# A nanobody against the transcriptional repressor NrdR

A phenylalanine lies at the heart of this site on the transcriptional repressor NrdR, among nonpolar helical side chains and beside a loop that offers its backbone for hydrogen bonding. All structures and binding effects described here are computed, not measured.

Target sequence: MKCPFCGYSESKVVDSRSTEDNMAIRRRRECLECSKRYTTYEKVEDIPILVIKKDSSREFFDKSKVINGLIKSCEKRPVSRQQIEDIASDVEKSISNQMVTEVKSDAIGEMVMEKLKEIDEIAYVRFASVYRQFKDINTFMEEILNLVNKK

Starting nanobody: QVQLVETGGGLVQPGGSLRLSCTASGFTEGDDIMNWVRQAPGKGLEWLSGINSGGDRIYYADSVKGRFTISRDNAKNTLYLQMNSLQPDDTAVYFCAKIVFETEDGYYVLLDIIWGQGTQVTVSS

Predicted starting complex, target first:
Amino acid sequence: MKCPFCGYSESKVVDSRSTEDNMAIRRRRECLECSKRYTTYEKVEDIPILVIKKDSSREFFDKSKVINGLIKSCEKRPVSRQQIEDIASDVEKSISNQMVTEVKSDAIGEMVMEKLKEIDEIAYVRFASVYRQFKDINTFMEEILNLVNKK
Amino acid sequence: QVQLVETGGGLVQPGGSLRLSCTASGFTEGDDIMNWVRQAPGKGLEWLSGINSGGDRIYYADSVKGRFTISRDNAKNTLYLQMNSLQPDDTAVYFCAKIVFETEDGYYVLLDIIWGQGTQVTVSS
């Protein structure tokens, strides 16, 4: 690793400890040429995931977009902010565990709906109504009744 | 806080008639569609009929079309279901349901579904 003080490429590790959140390993290094010490962090590499939208465009997966959609769907519902964040994290983990570089937006929507259904049925149906973007009142009513009736 | 209370259930002989009422108390923001839904013993929910806030759009399931008539009286905040030609397979708990929604960016958005406690209808000799 290049020394930030003198540019020499070799160092020794003099201390290693996990960070408080256990998400990284903090290392104290000493340069083998100038003997100055510096700190490095070893983290799991983030592999970006592309979301394939309905129009075939692509954008990077963004957990905050999932959270914002859930906040809107859960407005005035007895669903905590922590529950919303847990759903978004579970979806992120499920996508990452597939070991893929791309995922369809429809698959993300279905993952969210499956998790939300277990927490609050109204929020689940509201998320489905927003996610499917009904412009016609008859289609909206038909889908709402189908979602409720599957109980 | 909105509450729905159904009345008018009971025991009736095959071929008979009943009129169910659902009185709403409280206030909701947005548009609504009022509905009748039933649940027969050991079965899932079956949607029967719906009526919009203006009363000019009325919907029926095929299973009850021609036998059941939905109406609403907005002055009394009451929903009605007239049930004629009742048969034993119409035996169920009957619920009224208020679907509250709004339009956002040209799309319909569900705001709430409010259920009544239900009223028992039994069709038996």

Numbering is sequential along each chain and follows no antibody scheme. The nanobody reaches that phenylalanine, NrdR Phe140, through its third complementarity-determining loop, CDR3. All mutations are in the nanobody, and each mutant is compared with the parent sequence, the best design so far.

## Tyr59Phe/Phe101Arg

Tyr59 in CDR2 grazes NrdR Ile137 and Asn138, while Phe101 in CDR3 rests against NrdR Ile137 and Phe140. For this mutant, binding probably deteriorates sharply, and the parent sequence stays. No reliable placement emerges. A charge beside nonpolar residues is a plausible cause, although the lost tyrosine hydroxyl may also matter.

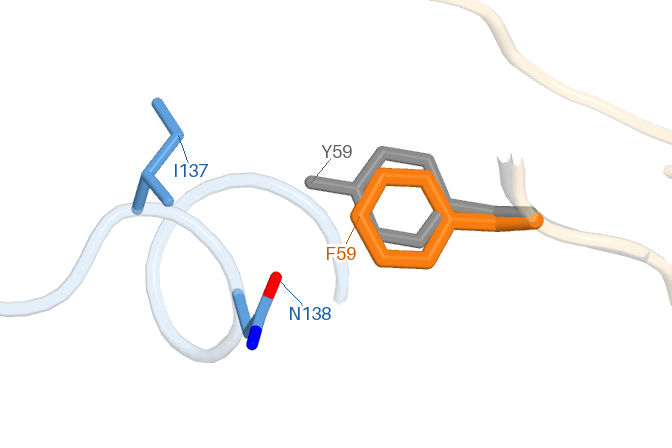
Tyr59Phe overlaid on the parent pose, with the old side chain gray, the new one orange, and NrdR Ile137 and Asn138 blue. Each close-up shows one of several predicted models, with close polar atoms joined by dashes; the description keeps to bonds found in a majority of the models.

## Thr103Ile/Leu110Phe

In CDR3, Thr103 makes no lasting contact. Leu110 nestles among NrdR Val125, Arg126, Phe140 and Ile144, with backbone hydrogen bonds to Arg126 and Ser129. The pair seems to help predicted binding greatly, and both mutations are carried forward.

Phe110 keeps those neighbors and reaches NrdR Ile122, though it loses the hydrogen bond to Arg126. Framework Trp47 gains contact with NrdR Met141. Since Ile103 stays free, fuller packing by the aromatic ring is the likelier explanation, but neither mutation is tested alone.

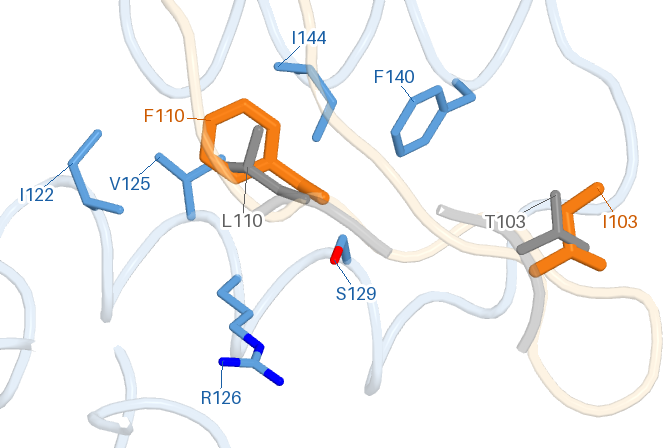
Leu110Phe and Thr103Ile, with NrdR Ile122, Val125, Arg126, Ser129, Phe140 and Ile144.

## Glu29Tyr/Ile58Thr/Val100Ile

These positions, in CDR1, CDR2 and CDR3 respectively, have no stable partner on NrdR. The expected effect is to leave binding about as it is, and the mutations are not kept. The new side chains also stay off the target, although nanobody Phe101 now meets NrdR Met141.

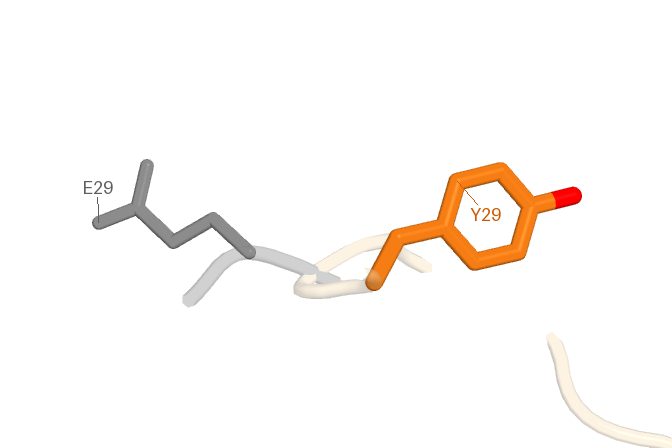
Glu29Tyr, with no NrdR residue close enough to draw.

## Tyr107Met/Val109His/Ile113Trp

In CDR3, Tyr107 lies along NrdR Gln133, Phe134 and Lys135. Val109 touches the target's Val130, and Ile113 brushes its Ile122 and Leu145. In this mutant, modelled recognition is far poorer, so the parent sequence stands.

Met107 keeps the loop contacts, and His109 hydrogen-bonds to NrdR Gln133. Trp113 moves onto NrdR Val125, Arg126, Ile144 and Val148. The nanobody shifts, and its Phe110 loses NrdR Ile122 and Val125, suggesting that the bulky indole competes for the same surface.

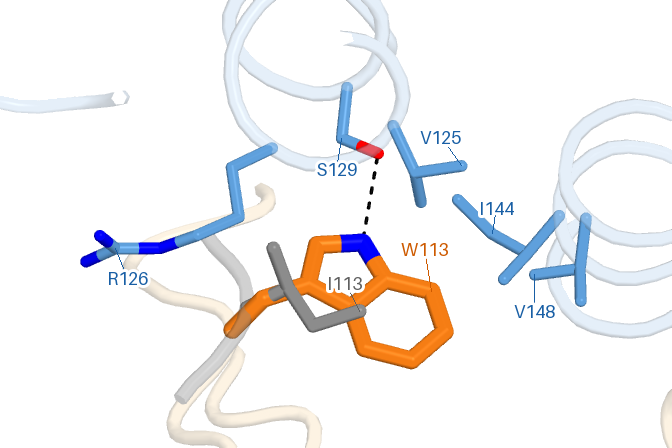
Ile113Trp in the mutant's pose, with NrdR Val125, Arg126, Ser129, Ile144 and Val148.

## Glu29Tyr/Gly54Asp/Ile58Thr

Glu29 in CDR1 and Gly54 and Ile58 in CDR2 make no persistent contact. The computed call is no real difference, and nothing is carried forward. The replacements do not engage NrdR either, which probably explains why changes of charge are tolerated here.

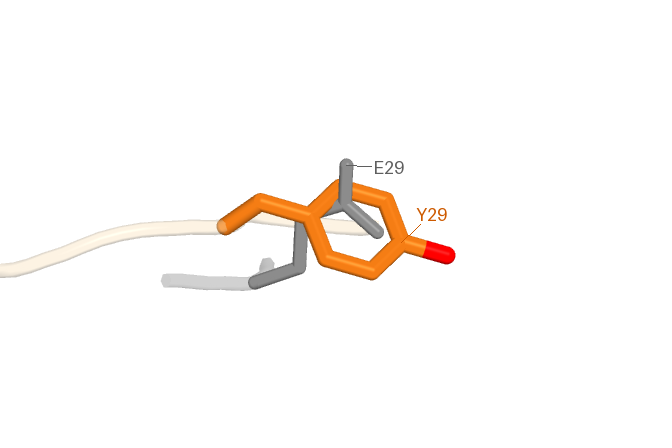
Glu29Tyr, with no target residue within drawing range.

## Glu29Tyr/Asp31Asn

Neither of these acidic CDR1 residues holds on to NrdR. Against the parent sequence, neutralizing both is predicted to leave an essentially unchanged binder, and the parent is retained. Tyr29 and Asn31 likewise find no partner, so the charges appear dispensable.

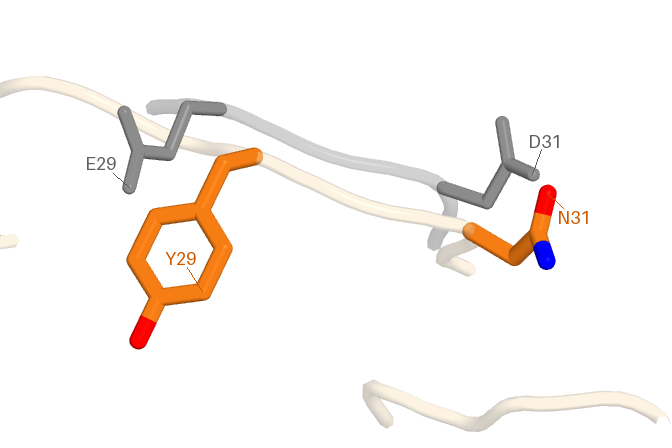
Glu29Tyr and Asp31Asn, with no NrdR residue near enough to show.

## Tyr59Lys/Ile99Leu/Asp112Pro

Tyr59 now leans on NrdR Ile137. In CDR3, Ile99 meets the target's Met141 and Asp112 skims its Ile122. For this mutant, predicted binding deteriorates severely, and it is set aside. Its position on the target is uncertain. Proline may distort CDR3, lysine may suit a nonpolar neighbor poorly, or leucine's different branching may spoil the fit.

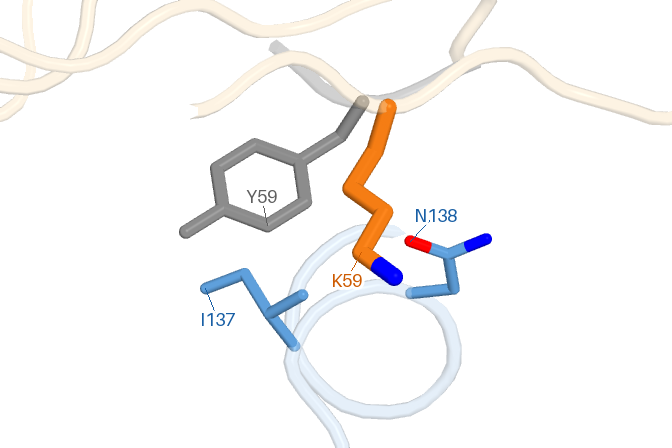
Tyr59Lys overlaid on the parent pose, with NrdR Ile137 and Asn138.

## Gly106Asn/Val109Ile/Phe110Tyr

Gly106 in CDR3 lightly touches NrdR Phe134 and Lys135, Val109 meets NrdR Val130, and Phe110 covers the patch around NrdR Phe140. The combination seems to hurt computed binding badly and is dropped. No dependable complex is found. Burying a tyrosine hydroxyl could be costly, as could losing glycine's flexibility or crowding position 109.

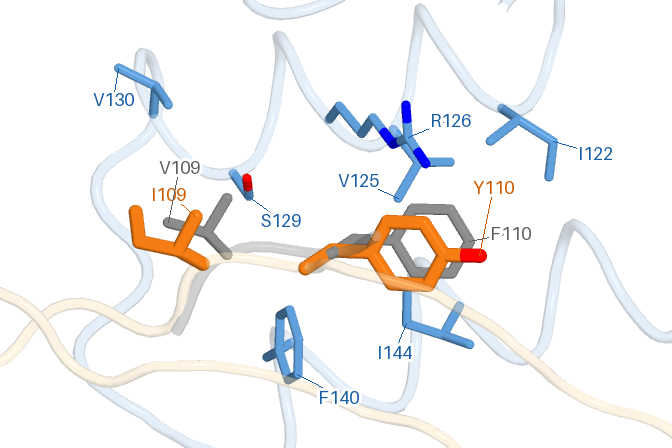
Phe110Tyr and Val109Ile, with NrdR Ile122, Val125, Arg126, Ser129, Val130, Phe140 and Ile144.

## Glu29Tyr/Val100Ile/Glu104Arg

None of these residues has a steady contact in the parent sequence, although Glu104 in CDR3 forms a salt bridge with NrdR Lys72 in the starting design. The predicted effect is to strengthen binding, and all three mutations enter the parent sequence.

Arg104 just grazes NrdR Val130, while Tyr29 and Ile100 remain free. The latter two also appear in an earlier neutral mutant, which points toward the charge reversal, but the contacts do not explain the gain.

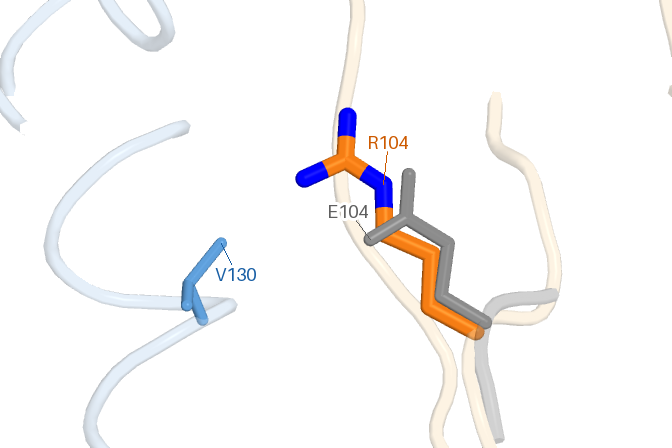
Glu104Arg, with NrdR Val130.

## Gly106Glu/Tyr108Arg/Phe110Met

Gly106 borders the target loop, and Phe110 occupies the helical patch. Between them, Tyr108 lies against NrdR Phe134 through Ile137 and Phe140, and shares a main-chain hydrogen bond with Phe134. In this mutant, recognition is predicted to be much poorer, and the parent sequence stays. No convincing binding mode remains, perhaps because two interface rings give way to flexible chains while new charges arrive.

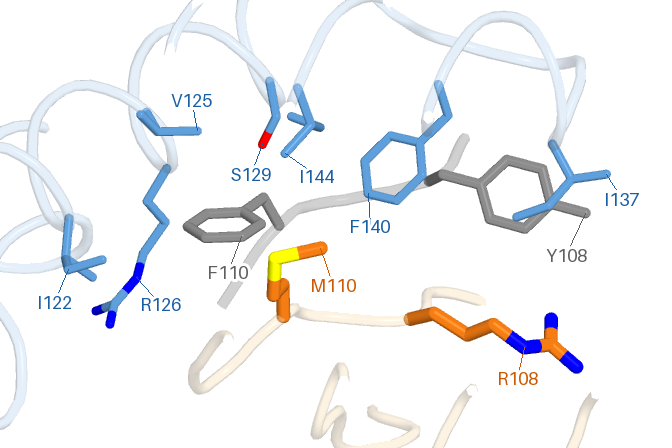
Tyr108Arg and Phe110Met overlaid on the parent pose, with NrdR residues including Val125, Ile137 and Phe140.

## Phe110Gln/Asp112Trp

Phe110 spans the patch from NrdR Ile122 to Ile144, whereas Asp112 only brushes its edge at Ile122. The computed call is far worse, and the pair is discarded. The nanobody cannot be placed with confidence. A polar amide probably suits this surface poorly, though the added tryptophan may also interfere.

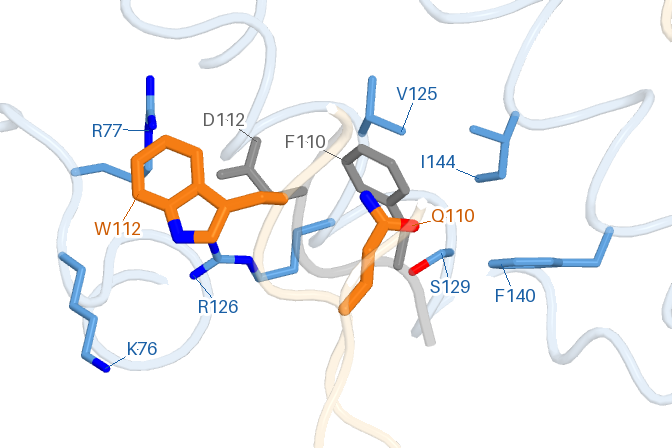
Phe110Gln and Asp112Trp overlaid on the parent pose, with NrdR residues including Lys76, Arg77, Arg126 and Phe140.

## Tyr107Leu/Tyr108Phe/Phe110Leu

The two tyrosines line the loop around NrdR Phe134, and Phe110 sits on the neighboring helices. Against the parent sequence, these mutations are predicted to leave a far poorer binder, and none is kept.

Phe108 preserves the tyrosine's contacts. Leu107, however, loses NrdR Phe134, and Leu110 lacks the ring's contacts with NrdR Ile122 and Ile144. Some framework contacts with the target's Leu145 and Lys150 also disappear. The smaller side chains probably cover the site less completely.

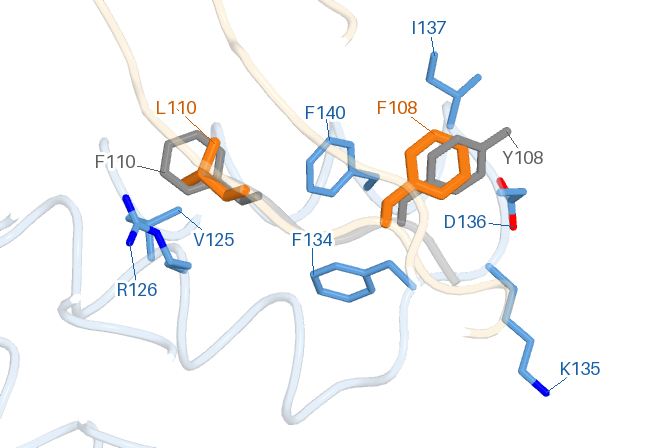
Tyr108Phe and Phe110Leu, with NrdR Val125, Arg126, Phe134 through Ile137, and Phe140.

## Ile33Pro/Phe110Ser

Ile33 in CDR1 presses against NrdR Ile137 and Met141, near the patch that Phe110 covers. For this mutant, binding is expected to deteriorate steeply, so the parent sequence holds. No trustworthy arrangement emerges. Serine would plausibly leave nonpolar surface uncovered, and proline may reshape CDR1.

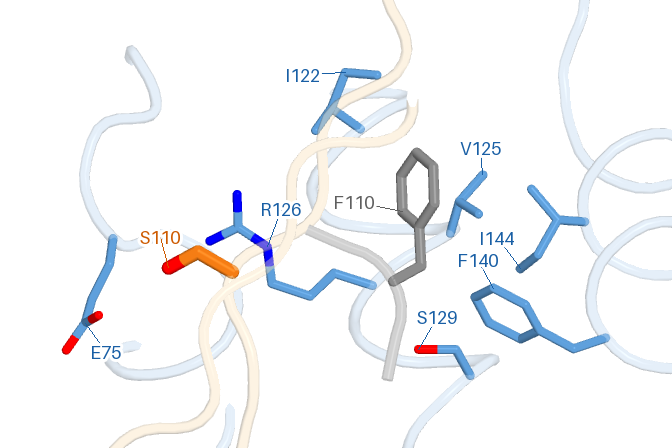
Phe110Ser overlaid on the parent pose, with NrdR residues including Ile122, Val125, Phe140 and Ile144.

## Ile58Thr/Arg104Glu/Asp112Glu

Ile58 is off the interface, while Arg104 and Asp112 make glancing contact with NrdR Val130 and Ile122 respectively. The set seems to hurt modelled binding and is not adopted.

Glu104 regains its salt bridge with NrdR Lys72, and neither Thr58 nor Glu112 holds a contact. A salt bridge therefore need not bring a net gain. The result fits a preference for arginine at 104, but Asp112Glu may share the responsibility.

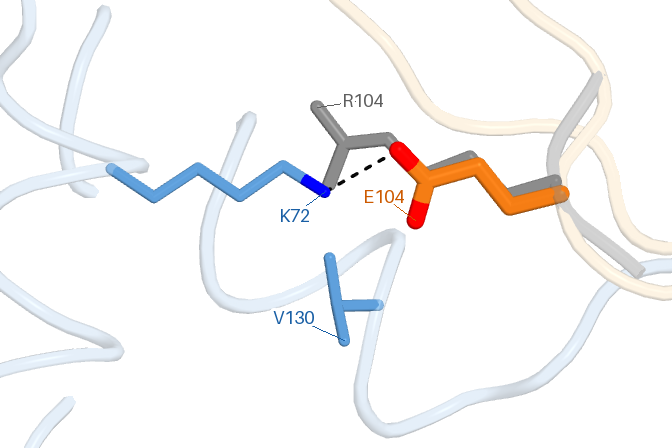
Arg104Glu, with NrdR Lys72 and Val130.

## Tyr107Pro/Tyr108Gln/Leu111Phe

Tyr107 and Tyr108 follow the target loop, and Leu111, also in CDR3, makes a backbone hydrogen bond to NrdR Arg126. The predicted effect is to weaken binding greatly, leaving the parent sequence in place. No well-defined complex results. Losing both rings may strip away packing, and proline may disturb the adjacent backbone pairing. The role of Phe111 is unresolved.

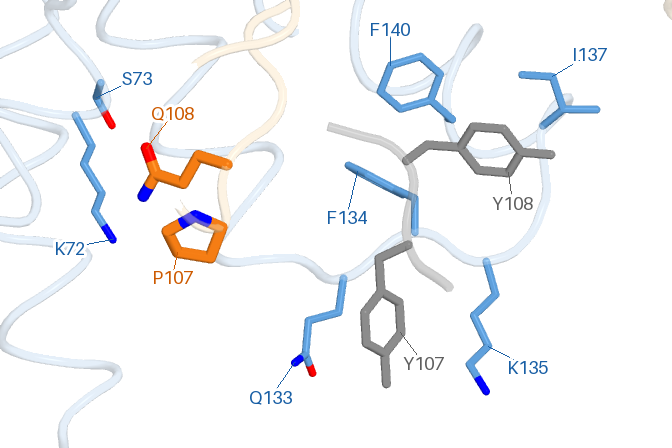
Tyr108Gln and Tyr107Pro overlaid on the parent pose, with NrdR residues including Gln133, Phe134, Lys135 and Phe140.

## Glu29Tyr/Val100Ile/Thr103Ile/Glu104Arg/Leu110Phe

The best design carries these five mutations. It is predicted to bind far better than the starting nanobody, with moderate confidence in the modelled interface.

Final nanobody: QVQLVETGGGLVQPGGSLRLSCTASGFTYGDDIMNWVRQAPGKGLEWLSGINSGGDRIYYADSVKGRFTISRDNAKNTLYLQMNSLQPDDTAVYFCAKIIFEIRDGYYVFLDIIWGQGTQVTVSS

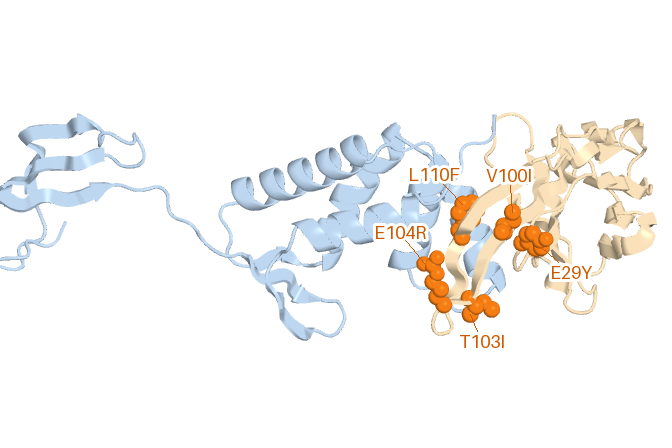
The final complex, with NrdR pale blue, the nanobody pale orange, and side chains that differ from the start as orange spheres.

## What NrdR asks of a binder

The predictions favor an interface carried by CDR3. Phenylalanine at 110 covers NrdR Ile122, Val125, Arg126, Phe140 and Ile144. Aromatic residues at 107 and 108 follow the target loop, with the backbone of 108 bonded to NrdR Phe134. Nonpolar support comes from the nanobody's Ile33, Ile99, Phe101 and Val109, and from framework Trp47 and Trp115. Arginine appears preferable to glutamate at 104, while positions 29, 31, 54 and 58 tolerate the substitutions tried.

The predictions disfavor smaller or more polar residues at 110, charged replacements for the rings at 59, 101 and 108, prolines at the interface, and a competing bulky group at 113. Each of these cautions is inferred from mutants that carry several changes together.